Biochemist: The target is 7,8-dihydroneopterin aldolase from Bacillota, an enzyme of folate synthesis.

Its sequence, possibly a single domain, is: MDKIKLQEMAFYGHHGIDSEENTLGQRFFIDVEMDLDLSGAGESDNIEDSVNYAEVFSLVQSIAEGTPCKLLERVAGKINEEILARYSKVEEVATTVHKPSVPIHGILKDVSVTLHKKR

The starting minibinder, of 89 residues, is: GRARREKIKRLAPHFIRLVAKQAEFYNRYGVDPKQAKSVAKGLKKEGLTWDDIEEAADEKLEEYKGNPELYRRVKELYEQQKKLIKKLQ

Structure prediction before any mutation:
């Protein structure tokens, strides 16, 4: 199945279970991959036969920078739910949420979660 | 009081963690004005200013001296963030 990908979208949000995360916030990075049939758009050159990724970016931004969630899984889940609700052409979506400033005792580059959702 | 001190003990390390990760892994944003604005607002909501957490933040920053190259980068960003946060308060 054909794909549209938005990679490394950067937002500043207040998601987390720790109070200091909710108070001070941190950067989150988000990847979205949408599976759909793009053959029609590839022939017609008509945006209505595809999905406008600028609109998807704005949708993701509204969730990532909106009401705080406790879990990265909830952020990814909300994004998946909203994408499928708004874009009937999308058959499957995968959202990855990265939290590099994770409050873990130790040294690591990043923590991320990936959730998949099918229509 | 004790509640205030407990807040500082949690907030200062988190702030240094934000700066250190920026310095170490994703320094595309330079000073990151969204971070400075959010930190200033968050401190205000807790009844704090930068001055209230500065000593604890300085102490936490000093834990990075064991890695001199990283320390220098974290300290540079820390000083830039501090200036912007104080200006916003």

What is the site like?

Structural biologist: It spans a helical stretch of the target from S19 to L24, strand residues including Y12, Q26 and R27, and a loop from P100 to K109. The binder faces it with helices 1 and 2. Every structure and effect we discuss is a prediction, and none rests on measured binding.

Biochemist: The first round makes L11->I, F15->Y and Y29->I in helix 1. What happens?

Structural biologist: Predicted binding is weaker, so the starting design remains the current lead. Binder L11 rests against target E20, T23 and L24, F15 grazes target L24, and Y29 meets target A10 and F29. The variant cannot be placed reliably, so its contacts are unknown.

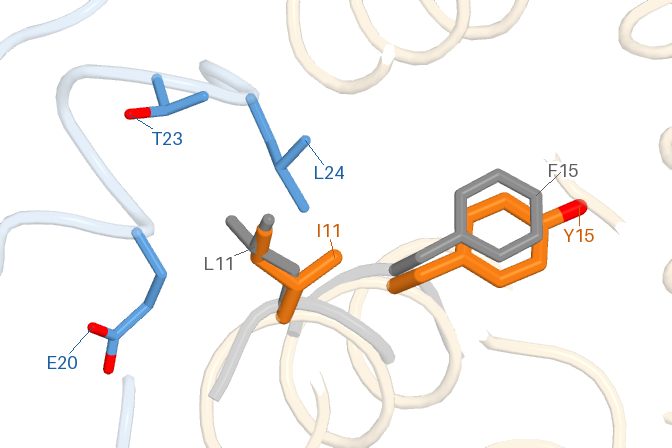
L11->I and F15->Y beside target E20, T23 and L24, with old side chains gray, new ones orange and target residues blue. The close-ups each come from a single predicted structure, whose polar contacts are dashed; the text follows the consensus of the predictions, so the two can differ.

Biochemist: What about Q35->V, V39->F and K41->E in helix 2?

Structural biologist: The set is predicted to be deleterious. In the current lead, Q35 contacts target Y12 and V39 contacts target L24, while K41 has no lasting partner. Phenylalanine may be too bulky at 39, but there is no dependable pose to confirm that.

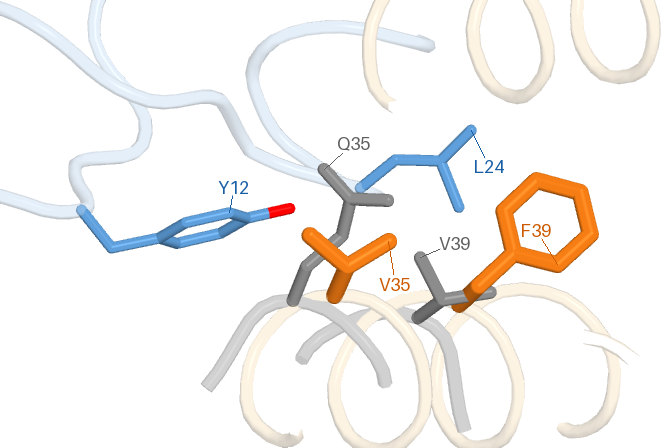
V39->F and Q35->V near target Y12 and L24.

Biochemist: And H14->T in the binder's helix 1, with S38->M and G42->Y in helix 2?

Structural biologist: They are expected to reduce affinity. Binder H14 lies against target E20, E21 and L24 and hydrogen-bonds to the G25 backbone. Binder S38 hydrogen-bonds to the target's own H14 and L24 backbone, and G42 skims target T23. Threonine may fall short while the larger residues crowd the interface, though the new arrangement is uncertain.

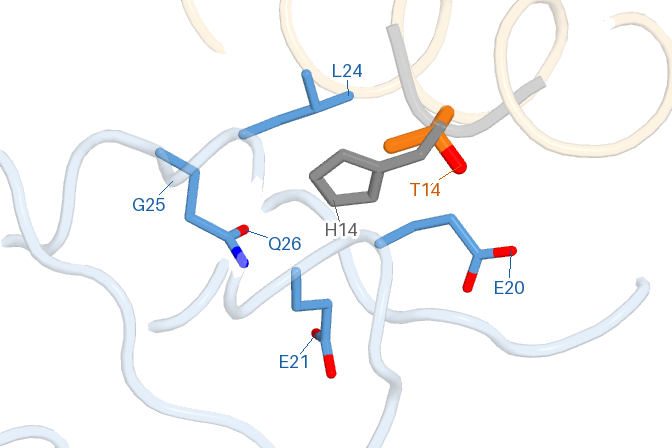
Binder H14->T among target E20, E21, L24, G25 and Q26.

Biochemist: Next come P13->R and Q22->D in helix 1, and Q35->E in helix 2.

Structural biologist: Predicted binding is stronger, and this becomes the current lead. Where Q22 has no steady partner, D22 forms a salt bridge with target R27. E35 keeps the contact with target Y12, and position 13 stays off the interface. Binder R17 gains target S101, while binder R10 and S38 lose hydrogen bonds. The new charge pair plausibly helps, but no substitution is isolated.

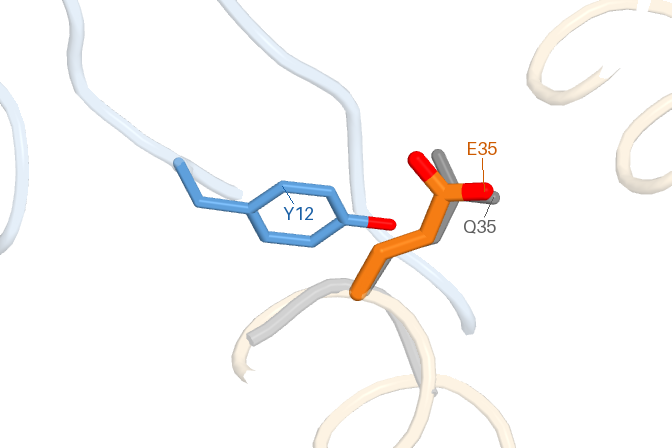
Q35->E beside target Y12.

Biochemist: On that background, how do L11->I and L18->F in helix 1 fare?

Structural biologist: They are predicted to be deleterious. L11 contacts target E20 and L24, and L18 contacts target Q26. Both replacements stay hydrophobic but change shape, and without a trustworthy pose I cannot say which fits poorly.

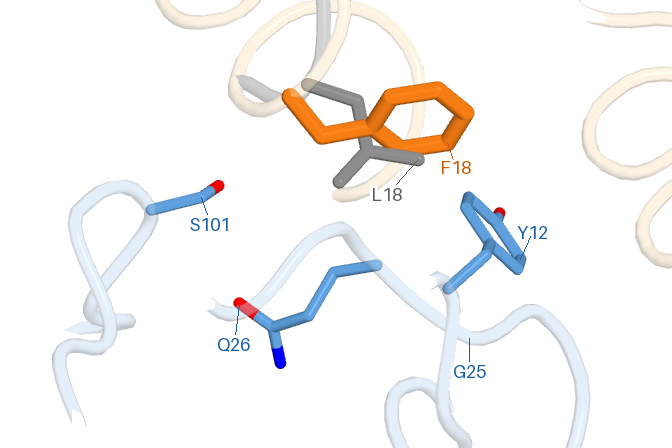
L18->F near target Y12, G25, Q26 and S101.

Biochemist: What do K34->V and G42->P do in helix 2?

Structural biologist: Predicted binding is much weaker. K34 leans on target Y12 and pairs with target E65, while G42 just reaches target T23 and L24. The variant's placement is unclear, but valine cannot form that salt bridge, and proline may distort the helix.

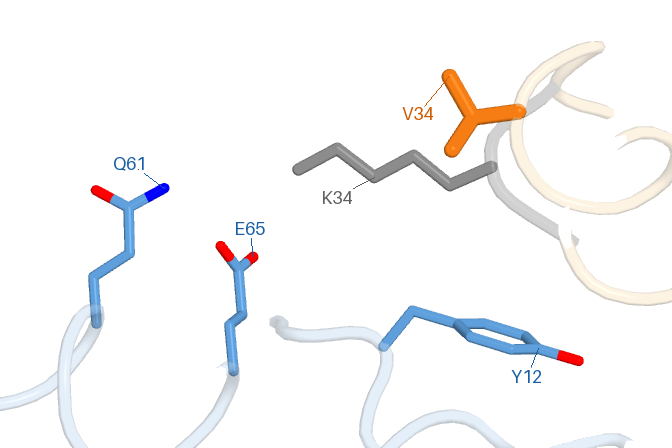
K34->V with target Y12, Q61 and E65.

Biochemist: And V39->I alone, in the same helix?

Structural biologist: It is expected to enhance affinity and is carried forward. Valine reaches only target L24, whereas isoleucine also reaches Y12, so its extra carbon probably fills a hydrophobic gap. Elsewhere, binder F25 gains target A10 and R27, although binder R28 loses its salt bridge to target E8.

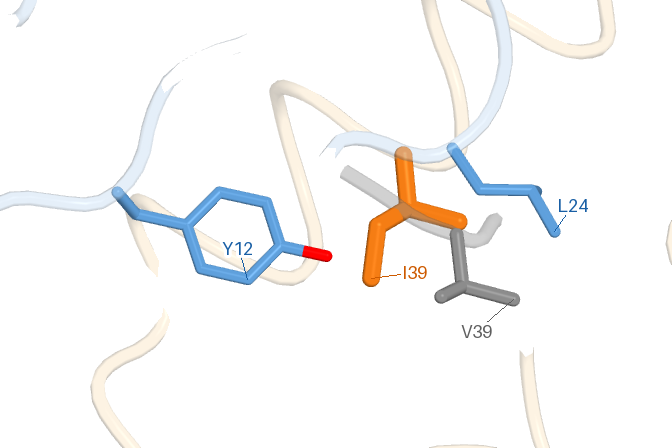
V39->I with target Y12 and L24.

Biochemist: The next round combines F15->A and R17->A in helix 1 with I39->F.

Structural biologist: That is predicted to be strongly deleterious, and no reliable pose emerges. The alanines remove side chains that touch the target, F15 lightly at L24 and R17 at S101 and P103. Phenylalanine again may be too large beside target Y12 and L24, though it is never tried alone.

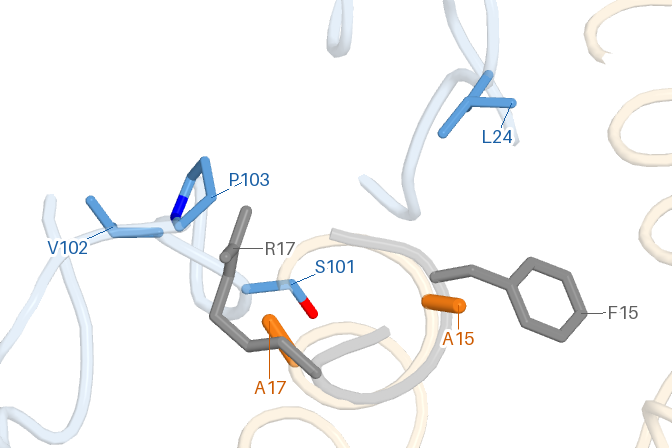
R17->A and F15->A near target L24, S101, V102 and P103.

Biochemist: What about L18->W and Y26->L, both in helix 1?

Structural biologist: The pair is predicted to be beneficial and joins the current lead. W18 contacts target Y12 and Q26, as leucine does by now, perhaps covering them more fully. Y26 hydrogen-bonds to target R27, which L26 only brushes. Binder H14 gains target Q26, while binder K21 loses a bond to the target's K109 backbone. These contacts do not clearly explain the gain.

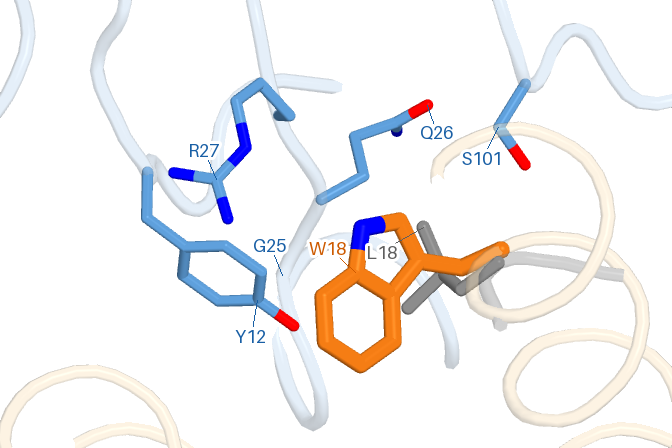
L18->W among target Y12, G25, Q26, R27 and S101.

Biochemist: Then K7->L and W18->M in helix 1, with E46->D in helix 2?

Structural biologist: Predicted binding is stronger, and all three are kept. L7 grazes target S19, where lysine has no steady contact, and flexible M18 retains target Y12 and Q26. The shorter D46 keeps contact with target T23 and adds a hydrogen bond to it. Binder R10 and R17 also gain hydrogen bonds, to target S19 and the I104 backbone respectively. The credit cannot be divided.

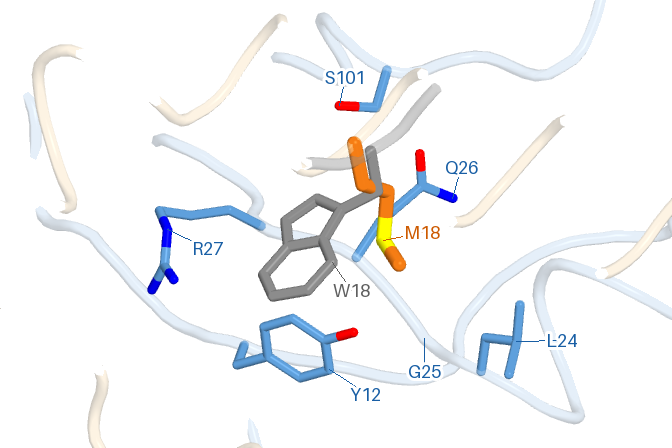
W18->M among target Y12, L24, G25, Q26, R27 and S101.

Biochemist: How about F25->H in helix 1, together with D46->S?

Structural biologist: They are expected to reduce affinity greatly. F25 covers target A10, R27 and F29, whereas the more polar histidine holds no steady contact. S46 loses the hydrogen bond to target T23 and scarcely reaches it. Either loss could matter.

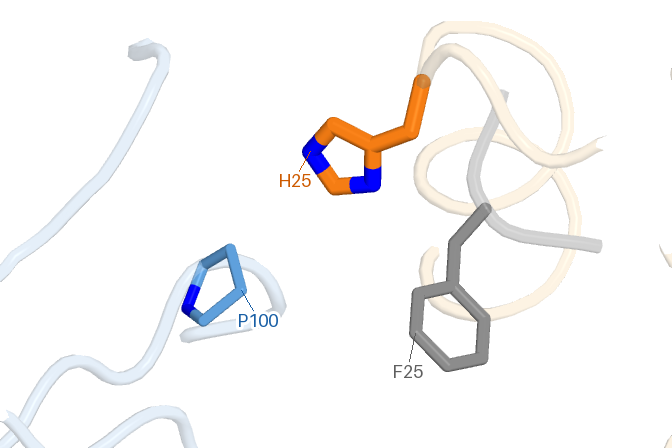
F25->H near target P100, with the old binder laid onto the new pose.

Biochemist: And M18->A in helix 1, with S38->E and I39->V in helix 2?

Structural biologist: Predicted binding is far weaker. A18 only skims target Q26 and S101, and V39 only skims target Y12 and L24. E38 keeps serine's hydrogen bond to target H14 and adds contact with Y12, so lost hydrophobic packing at 18 and 39 seems the likelier cause.

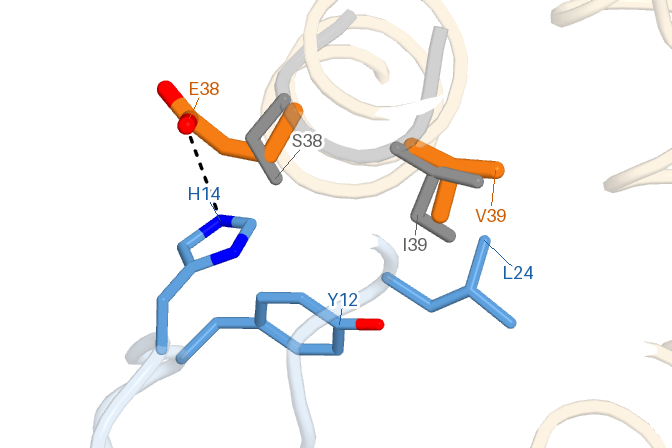
S38->E and I39->V beside target Y12, H14 and L24.

Biochemist: What follows from M18->I, D22->M and E35->Q, across both helices?

Structural biologist: The combination is predicted to be strongly deleterious. In the current lead, D22 and E35 both form salt bridges with target R27, and both bridges disappear. M22 finds no partner, Q35 keeps target Y12, and I18 keeps target Q26 but loses Y12. Leaving the arginine without its acids probably contributes.

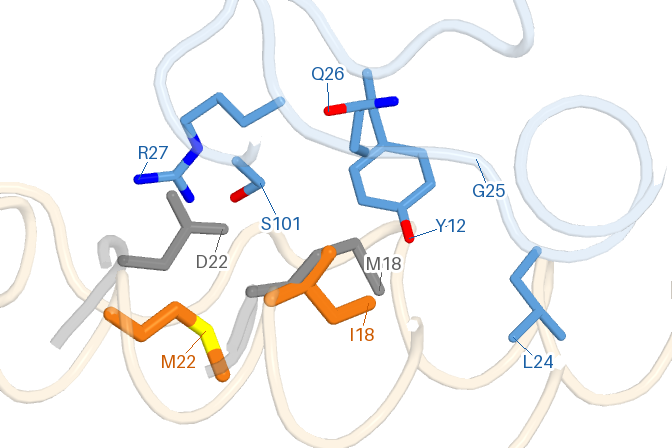
M18->I and D22->M near target Y12, L24, G25, Q26, R27 and S101.

Biochemist: Suppose E35->Q comes with L11->I instead?

Structural biologist: Predicted binding is weaker. I11 meets target E20, T23 and L24 just as leucine does. Q35 stays against target Y12 but trades the R27 salt bridge for a hydrogen bond. That suggests the charge matters, although every round containing L11->I also loses ground.

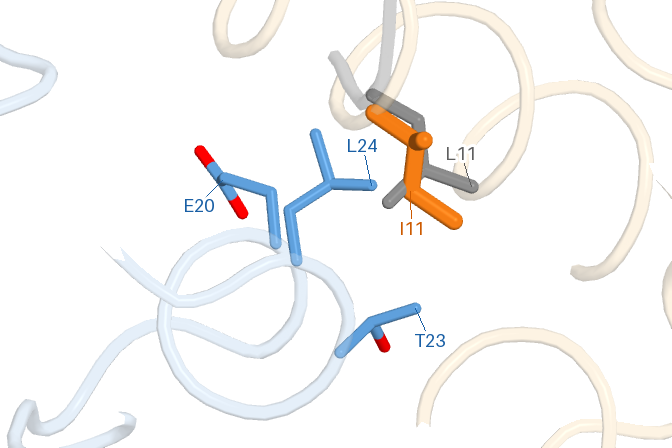
L11->I beside target E20, T23 and L24.

Biochemist: What does R10->Q do by itself in helix 1?

Structural biologist: It is expected to reduce affinity sharply. Arginine hydrogen-bonds to target S19 and forms a salt bridge with target E20, while the shorter, neutral glutamine hardly reaches either. Binder R17 also loses backbone bonds to target I104 and G106. Reach and positive charge both seem useful here.

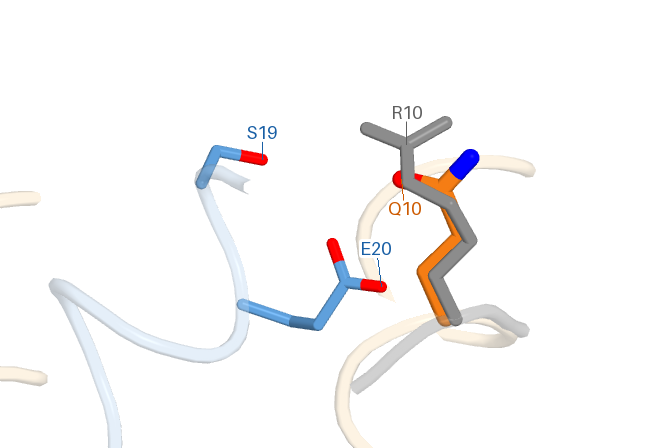
R10->Q with target S19 and E20.

Biochemist: And K21->Y, further along that helix?

Structural biologist: Predicted binding is much weaker. Tyrosine preserves the packing against target P100 and S101 but loses lysine's hydrogen bonds to the L108 and K109 backbone. A flexible chain ending in an amine probably suits those carbonyls better than a rigid ring does. Binder R17 also loses bonds to this loop.

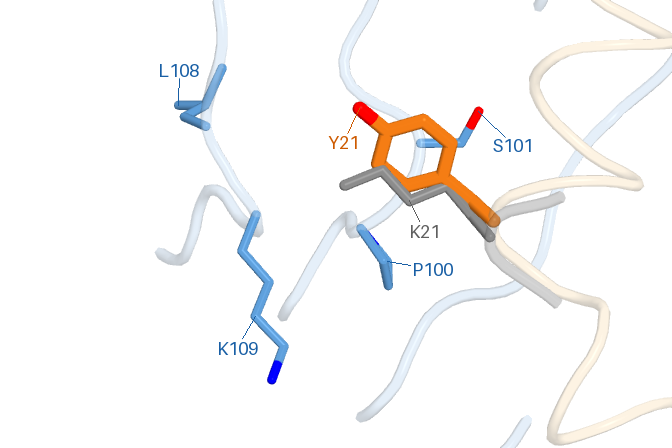
K21->Y among target P100, S101, L108 and K109.

Biochemist: What about R10->H in helix 1 with D46->Y in helix 2?

Structural biologist: They are predicted to be highly deleterious. H10 loses arginine's polar links to target S19 and E20, echoing glutamine. Y46 still lies against target T23, but without aspartate's hydrogen bond.

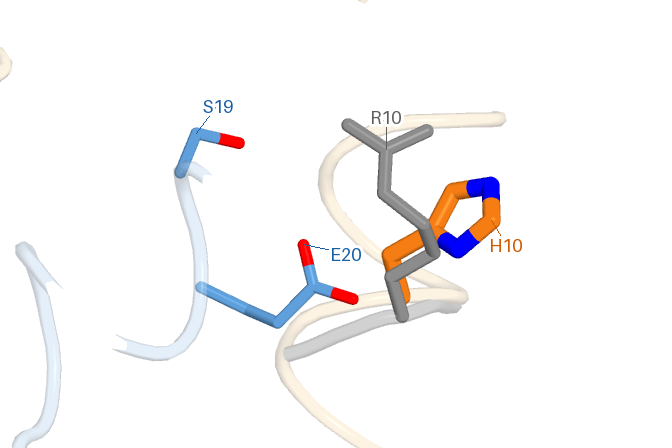
R10->H with target S19 and E20.

Biochemist: Which design is best overall?

Structural biologist: The lead from round ten, whose predicted binding is far stronger than the starting design's. It carries K7->L, P13->R, L18->M, Q22->D, Y26->L, Q35->E, V39->I and E46->D.

Its sequence is: GRARRELIKRLARHFIRMVAKDAEFLNRYGVDPKEAKSIAKGLKKDGLTWDDIEEAADEKLEEYKGNPELYRRVKELYEQQKKLIKKLQ

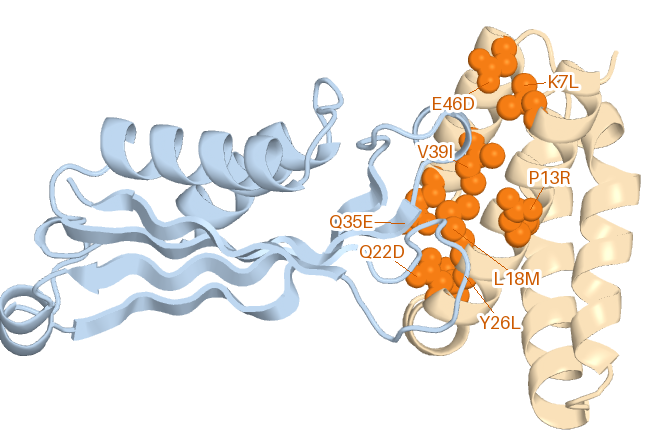
The final complex, with the target pale blue, the binder pale orange and side chains that differ from the start as orange spheres.

Biochemist: So what does this target want from a binder?

Structural biologist: The predictions favor a hydrophobic center surrounded by matched polar groups. Single substitutions give the clearest support: isoleucine at binder position 39 for target Y12 and L24, arginine at 10 for target S19 and E20, and lysine at 21 for the target's loop backbone.

Combined rounds suggest acids at 22 and 35 around target R27, methionine or tryptophan at 18 against target Y12 and Q26, phenylalanine at 25 over target A10 and F29, and aspartate at 46 for target T23. Binder L11, H14, R17 and S38 also carry the interface, though none is changed alone.

The predictions disfavor replacing those charged residues with neutral ones and shrinking the side chains at 18 and 39. Less certainly, they argue against isoleucine at 11, phenylalanine at 39, and proline or tyrosine at 42.